The starting design is an antibody Fv, modelled against a cold-shock DNA-binding protein from Acetobacteraceae.

Target: MPTGTVVWYQAHKGYGFIRPDDGGPDVMVHASVVEAAGRRELKKGEEITYEATQLPKKPAPIVTRIAPG

Starting design: VH: QVQLVQSGAEVKKPGSSVKVSCKASGGTFGFSHFSWVRQAPGQGLEWMGWILFGYGYTNYAQKFQGRVIITADESSNTAYMELNSLKSEDTAVYYCAKDENDPEALKTGEEDPDLDIWGQGTMVTVSS VL: DIVLTQTPLSLPVSLGDQASISCRSSQSLVASDGYSLLHWYLQKPGQSPKLLIYKASDRASGVPDRFSGSGSGTDFTLKISRVEAEDLGVYFCSQSIRYNPITFGAGTKLELK

Here is the predicted structure of the unmutated complex.
């Protein structure tokens, strides 16, 4: 599973971004994915193990799940 | 310049439904929240919910949960709000509003204001 | 839901006066980044609301510098240093600190004496 660092996550916006360790484009993570992993937020600078996909013609790839802990 | 243009006024009977459209032009919409806000005559503003355009995530105010459906059509850059089981209390002007997002600014953590760009409003009148 | 209480509800002024409008929140509006997510809008008769101030003190694009916002946490103020005719209308505060819902104050009508 890819790993990356939280660039920012803003609970009031309901999303944030993870910067992949392998240098790809930043990946959008929505609150629904964060909450499905049992979390209320992600902290800037936190290392995250995740799965992602690129939807056609979208500005950023999206996170589909985050690994626990 | 971003513009939001809404569908025209509607007169509805109680118990029916209304679907209002909001067409966006002049910008990038992939991280935009399209909110719907209503205002009854002589009253304040009431947020109904939003959709994250292009991604389909929705969020509804509890008061409208189960009655409101917010959707988007990416091919036409149009958001929709459908309100079911209309009552006279639903008589209001319905606004769409969006944040103005710049994907490059989002990479740096800069924030755009919420509810920055507003449509012209759609009057929905519910009467017997 | 977070309740926003605006005072006064009606504010009669003469052109050229300074005007001051208060918004008080039932809960803190400070986000994790330290900003207060309190915003101000002006709605003129027959028009959509227009954003004036966001994050308590940041002016939206094209808003004259006679408009200023201040405050943090729960107590916020909008000031207009010299009221002009184009400033007349209803002012709303709004908060977006929670993902759901966004809420608005009841409005303050700025009107000529």
């Amino acid at each position: 599973m890819p790993t990356g660092t939280v660039v920012w996550y803003q609970a009031h916006k309901g999303y944030g971004f993870i910067r992949p360790d392998d240098g790809g484009p930043d990946v959008m993570v929505h609150a629904s994915v964060v909450e499905a992993a049992g979390r209320r937020e992600l902290k800037k600078g936190e290392e995250i193990t995740y799965e992602a996909t690129q939807l056609p013609k979208k500005p950023a790839p999206i996170v589909t799940r985050i690994a626990p802990g | 310049q971003v513009q939001l243009v809404q569908s025209g006024a509607e007169v509805k009977k109680p118990g029916s439904s209304v679907k209002v459209s909001c067409k966006a032009s002049g910008g990038t919409f992939g991280f935009s929240h399209f909110s719907w806000v209503r205002q009854a005559p002589g009253q304040g503003l009431e947020w109904m919910g939003w959709i994250l355009f292009g991604y389909g995530y929705t969020n509804y105010a509890q008061k409208f949960q189960g009655r409101v459906i917010i959707t988007a059509d990416e091919s036409s850059n149009t958001a929709y709000m459908e309100l079911n089981s209309l009552k006279s209390e639903d008589t209001a002007v319905y606004y769409c509003a969006k944040d103005e997002n710049d994907p490059e600014a989002l990479k740096t953590g800069e924030e755009d204001p919420d509810l920055d760009i507003w449509g012209q409003g759609t009057m929905v009148t519910v009467s017997s | 839901d977070i309740v926003l209480t605006q005072t006064p509800l009606s504010l009669p002024v003469s052109l050229g006066d300074q005007a001051s409008i208060s918004c008080r929140s039932s809960q803190s509006l400070v986000a994790s980044d330290g900003y207060s997510l309190l915003h101000w809008y002006l709605q003129k008769p027959g028009q959509s609301p227009k954003l004036l101030i966001y994050k308590a003190s940041d002016r939206a694009s094209g808003v004259p510098d006679r408009f200023s916002g201040s405050g943090s946490g729960t107590d916020f103020t909008l000031k207009i240093s010299r009221v002009e005719a184009e400033d007349l209308g209803v002012y709303f505060c709004s908060q977006s600190i929670r993902y759901n819902p966004i809420t608005f104050g009841a409005g303050t009508k700025l009107e000529l004496k």

Numbering runs sequentially along each chain. Binder residues are marked VH or VL, and unmarked ones belong to the target. Every structure here is computed, and every outcome is a judgment of those predicted interfaces, with nothing measured.

VH Phe31 rests on the target's strand residues Tyr15 and Phe17 and on Pro59, while VH Tyr55 covers Met28 and the stretch from Lys58 to Ile62. Both chains gather around the loop bearing His12 and Lys13.

Give me a call on histidine in place of VH Tyr55 with tryptophan in place of VL Tyr99: keep, cut, or indifferent?

Prediction: Cut; binding worsens. VH Tyr55 lay against Met28, Lys58, Pro59 and Ile62, and VL Tyr99 against Lys13. The mutant has no reliable pose, so its contacts cannot tell us why.

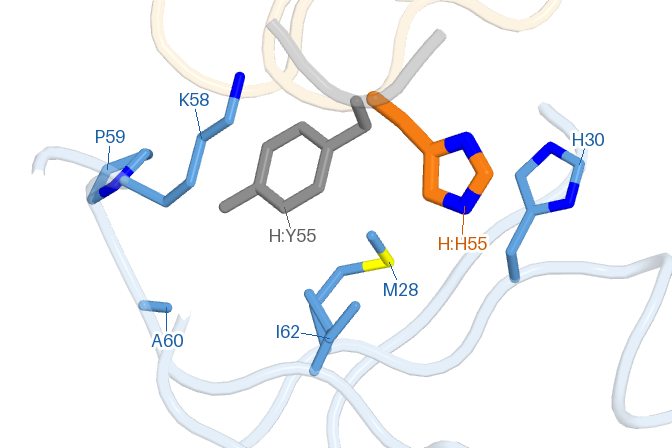
Histidine in place of VH Tyr55 near Met28, Pro59 and Ile62, with the old side chain gray, the new one orange and target residues blue. Throughout, dashed lines are the polar contacts of just the one model drawn; the text counts only contacts that most of the models share.

What do aspartates in place of VH Gly54 and VH Lys107, with asparagine in place of VL Tyr99, do to affinity?

Prediction: Nothing meaningful; it holds steady. VH Asp54 keeps the backbone hydrogen bond to Lys58, and VH Lys107 had only grazed Val7. VL Asn99 gives up the packing on Lys13, while VL Arg98 settles against Ala11, perhaps compensating. We stay with the starting design.

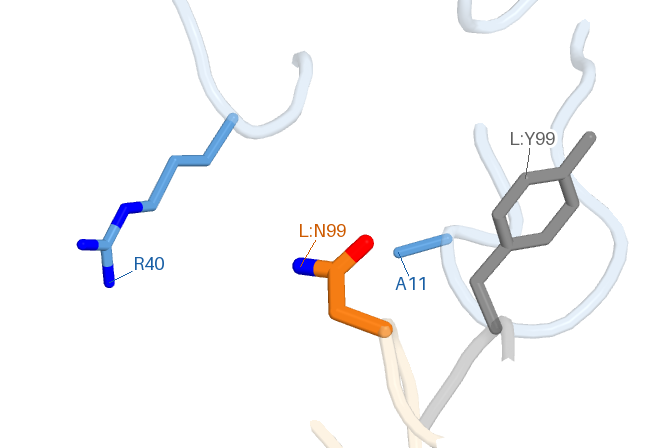
Asparagine in place of VL Tyr99, with Ala11 and Arg40, the old binder overlaid on the new pose.

Imagine a mutant differing only by tryptophan in place of VH Phe31 and arginine in place of VH Leu52. How would its affinity compare?

Prediction: Lower. VH Phe31 sat on Tyr15, Phe17 and Pro59, and VH Leu52 brushed Met28 and His30. Both replacements are bulkier and might crowd this face, but without a dependable pose that remains a guess.

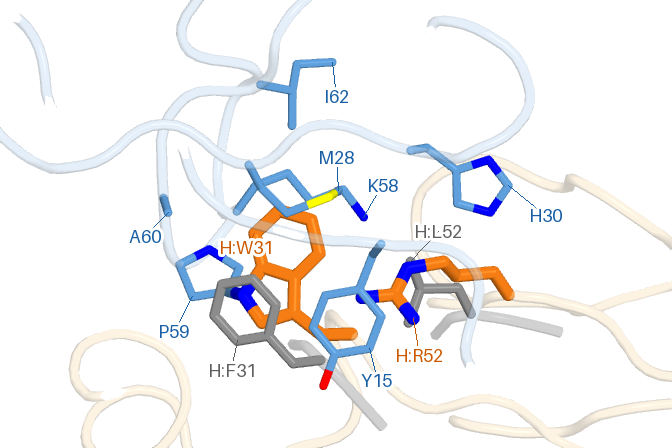
Tryptophan in place of VH Phe31 and arginine in place of VH Leu52, with Tyr15, Met28, His30 and Pro59.

Which direction does affinity move with phenylalanine in place of VH Tyr55 and asparagine in place of VL Ser96?

Prediction: Upward. The VH ring trades its hydrogen bond to the Ala60 backbone for packing on Ala60, stays on Met28, Pro59 and Ile62, and bonds to Lys58 through its backbone. This greasy patch may prefer a ring without a hydroxyl, even though VH Gly54 and VH Glu74 lose their links to Lys58. VL residue 96 only grazes His12 either way. Both edits carry forward.

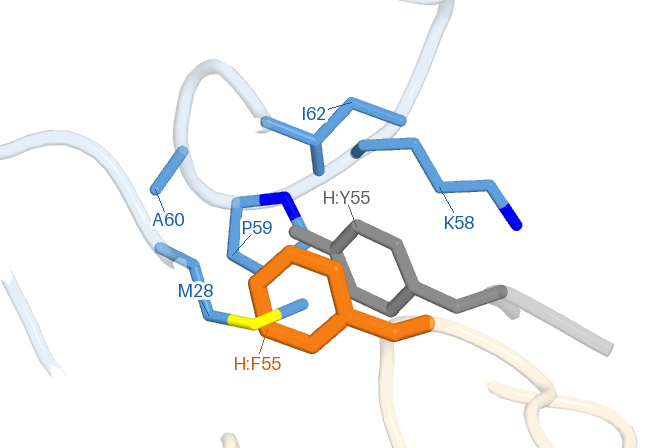
Phenylalanine in place of VH Tyr55 among Met28, Lys58, Pro59, Ala60 and Ile62.

Do isoleucine in place of VH Leu106 and tyrosine in place of VL Leu37 make the association less stable?

Prediction: No, it becomes more stable. VH Ile106 preserves the backbone hydrogen bond to Trp8. VL Tyr37 packs on His12 as leucine did, but a flat ring may suit the imidazole better. VL Ser32 also gains a hydrogen bond to Glu41. This becomes the best design so far.

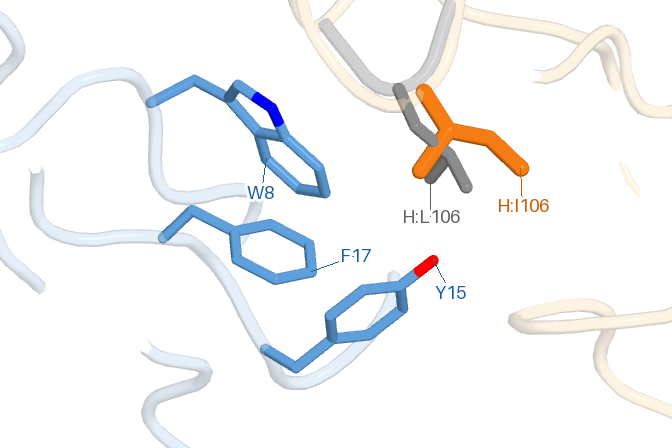
Isoleucine in place of VH Leu106 beside Trp8, Tyr15 and Phe17.

Keep, cut, or indifferent: asparagine in place of VH Asp99 with aspartate in place of VL Tyr99?

Prediction: Cut; binding weakens. In the best design so far, VH Asp99 and VH Asp114 both form salt bridges with Lys13, and both bridges vanish here. VL Tyr99 packed on Lys13, Gly14 and helix residue Ala31 and hydrogen-bonded to Glu35, whereas the short aspartate reaches only Gly14. Either loss could matter.

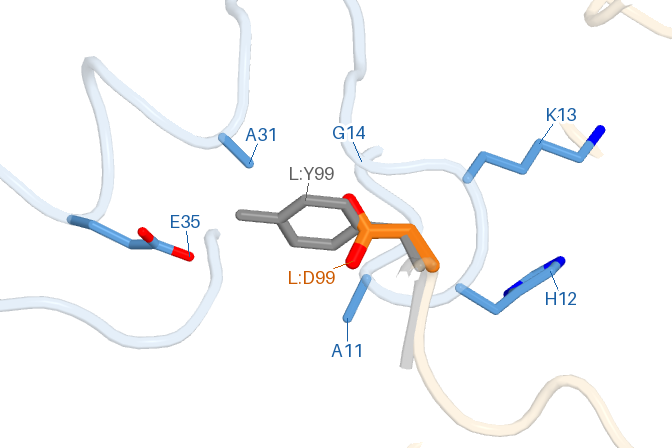
Aspartate in place of VL Tyr99 near Lys13, Gly14, Ala31 and Glu35.

What happens to affinity with glutamine in place of VH Asp99 and asparagine in place of VL Ile97?

Prediction: It drops. VL Ile97 had only a faint touch on His12 to lose, but both salt bridges to Lys13 disappear again, this time with VL Tyr99 retained. An amide can hydrogen-bond but cannot balance a lysine's charge, so the two mutants together suggest that VH position 99 needs its acid.

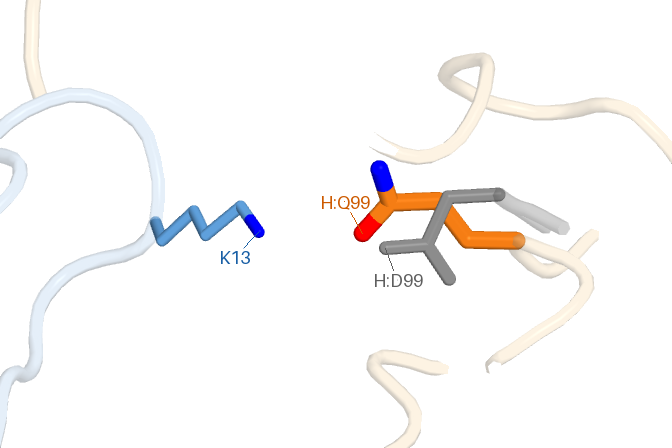
Glutamine in place of VH Asp99, shown with Lys13.

Suppose the only differences are tyrosine in place of VH Phe55 and lysine in place of VL Tyr37. How would affinity compare?

Prediction: Much lower. With the hydroxyl restored, the VH ring leaves Pro59 and Ala60, and the returning links from VH Gly54 and VH Glu74 to Lys58 bring no rescue. VL Lys37 hardly meets His12, where tyrosine packed. Nonpolar contact thins at two sites, so we cannot divide the blame.

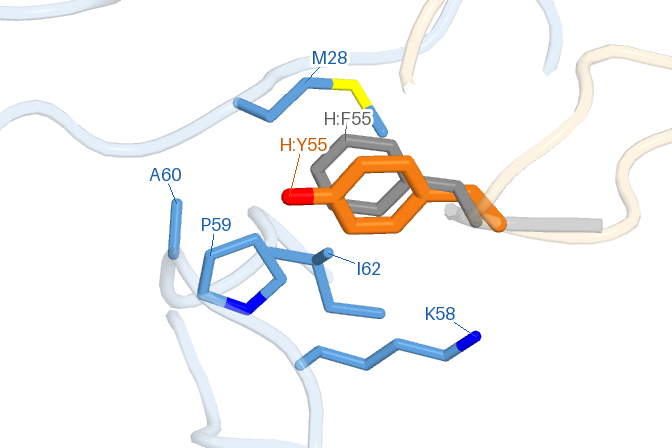
Tyrosine in place of VH Phe55 among Met28, Lys58, Pro59, Ala60 and Ile62.

Which way does affinity go with alanine in place of VH Gly30 and arginine in place of VH Asn101?

Prediction: Upward. Neither old residue held a steady contact. Now the methyl of VH Ala30 meets Pro59, the long VH Arg101 hydrogen-bonds to Gln10, and VH Ile106 gains packing on Phe17. These additions apparently outweigh bringing a positive charge near Lys13 and losing the packing of VL Tyr99 on that lysine. Both edits stay.

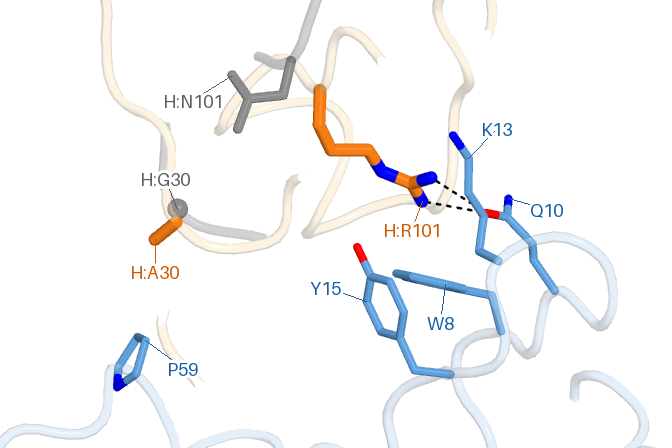
Arginine in place of VH Asn101 and alanine in place of VH Gly30, with Gln10, Lys13, Tyr15 and Pro59.

Is the association less stable with histidine in place of VH Arg101 and threonine in place of VL Asn96?

Prediction: Yes, far less stable. VH His101 hydrogen-bonds to Tyr15 but misses Gln10, plausibly for lack of reach. VL Thr96 grazes His12 as before. Elsewhere, VH Trp50 leaves Lys13, VH Phe55 leaves Ala60 and VL Tyr99 loses a backbone bond to Ala11, suggesting a wider loosening.

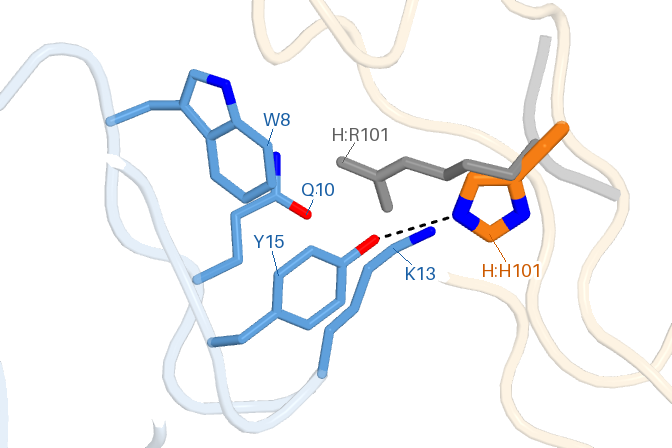
Histidine in place of VH Arg101 near Trp8, Gln10, Lys13 and Tyr15.

Your call on leucine in place of VH Phe31 with glutamine in place of VH Phe55: keep, cut, or indifferent?

Prediction: Cut; binding worsens sharply. VH Leu31 holds Tyr15 and Phe17 but falls short of Pro59. The polar VH Gln55 adds a backbone bond to Lys58, yet of its old packing partners keeps only Met28. Both rings had covered Pro59, and stripping that nonpolar cover is the likely cost.

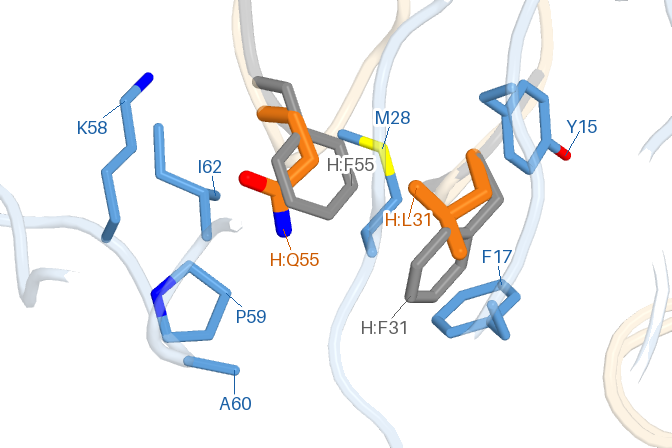
Glutamine in place of VH Phe55 and leucine in place of VH Phe31, with Tyr15, Phe17, Met28, Pro59 and Ile62.

What do isoleucine in place of VH Tyr57 and tyrosine in place of VH Arg101 do to affinity?

Prediction: They lower it greatly. VH Ile57 keeps His30 but loses Met28, and VH Tyr101 finds no steady partner. A new salt bridge from VL Arg98 to Glu35 does not make up the difference. Like histidine, tyrosine misses Gln10, so arginine's flexible reach seems worth its charge.

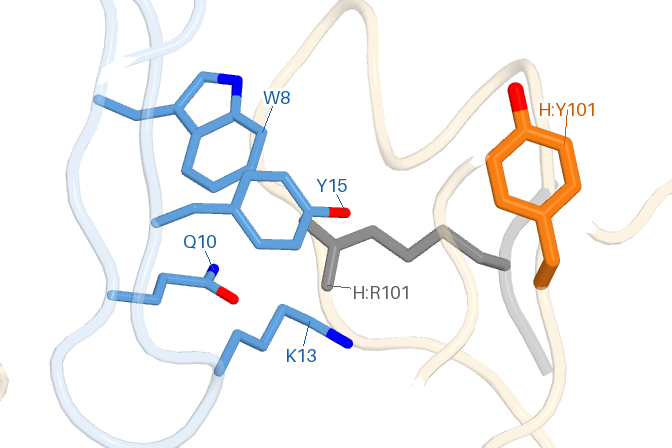
Tyrosine in place of VH Arg101 near Trp8, Gln10, Lys13 and Tyr15.

Picture aspartate in place of VH Glu111, threonine in place of VH Asp112 and histidine in place of VL Ala31. How would affinity compare?

Prediction: Higher. The shorter VH Asp111 lets go of Gln10 but keeps His12. At two positions that lacked steady contacts, VH Thr112 hydrogen-bonds to Lys13 through backbone and side chain, and VL His31 both packs on and hydrogen-bonds to His12. VL Tyr99 also gains packing on both loop residues. The closer wrap probably explains the gain, and all three edits carry forward.

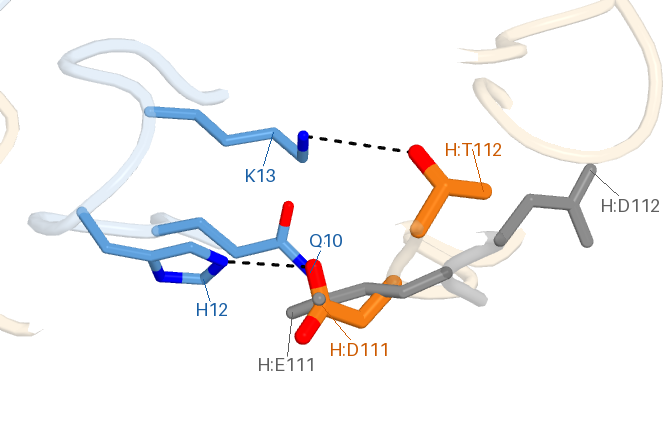
Aspartate in place of VH Glu111 and threonine in place of VH Asp112, with Gln10, His12 and Lys13.

Where does affinity move with methionine in place of VH Gly109 and glutamine in place of VH Asp114?

Prediction: Downward. VH Gly109 made a backbone hydrogen bond to Gln10, which methionine merely brushes; the loop may need glycine's freedom to bend. Neutral VH Gln114 gives up the salt bridge to Lys13, another hint that this lysine favors acidic partners.

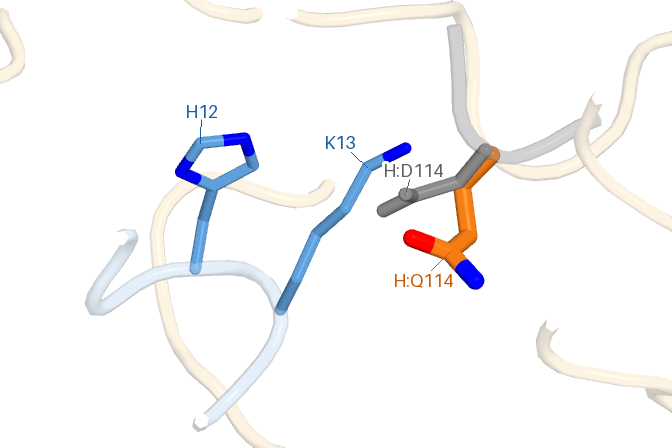
Glutamine in place of VH Asp114 beside His12 and Lys13.

Do serine in place of VH Tyr57, glutamate in place of VL Tyr37 and asparagine in place of VL Tyr99 destabilize the association?

Prediction: Yes, severely. VH Ser57 hydrogen-bonds to His30 but loses Met28, while VL Glu37 still packs on His12. VL Asn99 only skims the loop, where tyrosine spanned His12, Lys13, Gly14, Ala31 and Glu35. That asparagine was tolerated earlier, when the ring had less to lose, so the cost may reflect the changed setting or the accompanying edits.

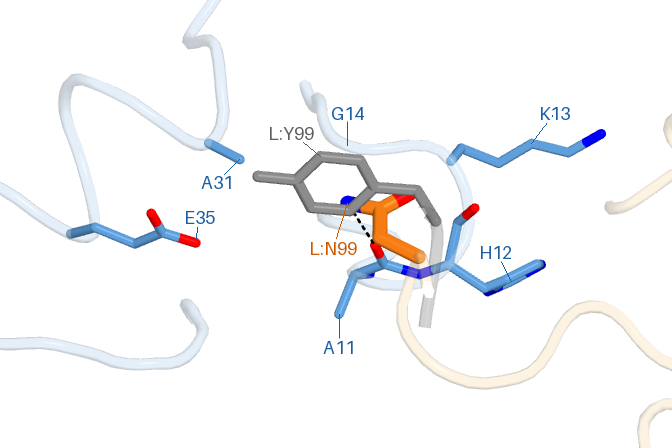
Asparagine in place of VL Tyr99 near His12, Lys13, Gly14, Ala31 and Glu35.

Keep, cut, or indifferent: tyrosine in place of VH Phe31 with lysine in place of VL Arg98?

Prediction: Indifferent; binding is flat. VH Tyr31 keeps the backbone bond to Tyr15 and the packing on Phe17 and Pro59, so a hydroxyl seems tolerable here. VL Arg98 sat near the like-charged Arg40, whereas lysine just grazes His12, with no evident benefit. Neither edit is adopted.

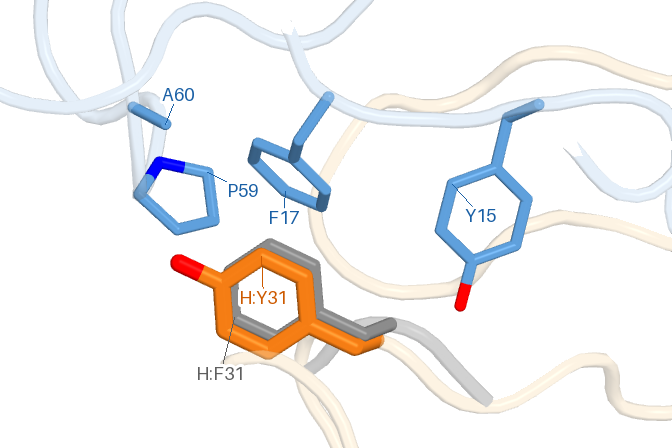
Tyrosine in place of VH Phe31 beside Tyr15, Phe17, Pro59 and Ala60.

The best design overall carries Ala30, Phe55, Arg101, Ile106, Asp111 and Thr112 in VH, with His31, Tyr37 and Asn96 in VL. Its modelled interface is confident, and it is predicted to bind far better than the start.

Final design: VH: QVQLVQSGAEVKKPGSSVKVSCKASGGTFAFSHFSWVRQAPGQGLEWMGWILFGFGYTNYAQKFQGRVIITADESSNTAYMELNSLKSEDTAVYYCAKDERDPEAIKTGEDTPDLDIWGQGTMVTVSS VL: DIVLTQTPLSLPVSLGDQASISCRSSQSLVHSDGYSYLHWYLQKPGQSPKLLIYKASDRASGVPDRFSGSGSGTDFTLKISRVEAEDLGVYFCSQNIRYNPITFGAGTKLELK

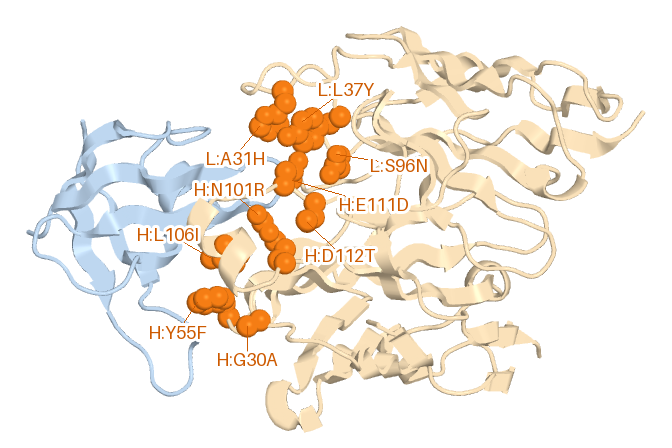
The final complex, with the target pale blue, the binder pale orange and side chains that differ from the start as orange spheres.

What does this target want from a binder? Bearing in mind that no edit was tried alone, the predictions favor nonpolar cover over Phe17, Met28, Pro59 and Ile62: phenylalanine at VH 55, phenylalanine or tyrosine at VH 31, and tyrosine at VH 57, with alanine at VH 30 and isoleucine at VH 106 alongside. Around Lys13 they favor aspartates at VH 99 and 114 and threonine at VH 112. His12 suits rings at VL 31, 37 and 99 and an acid at VH 111, while Gln10 suits arginine at VH 101 and glycine at VH 109. They argue against neutralizing the acids beside Lys13, putting a more polar side chain at VH 55, or trading broad aromatic packing for an isolated hydrogen bond.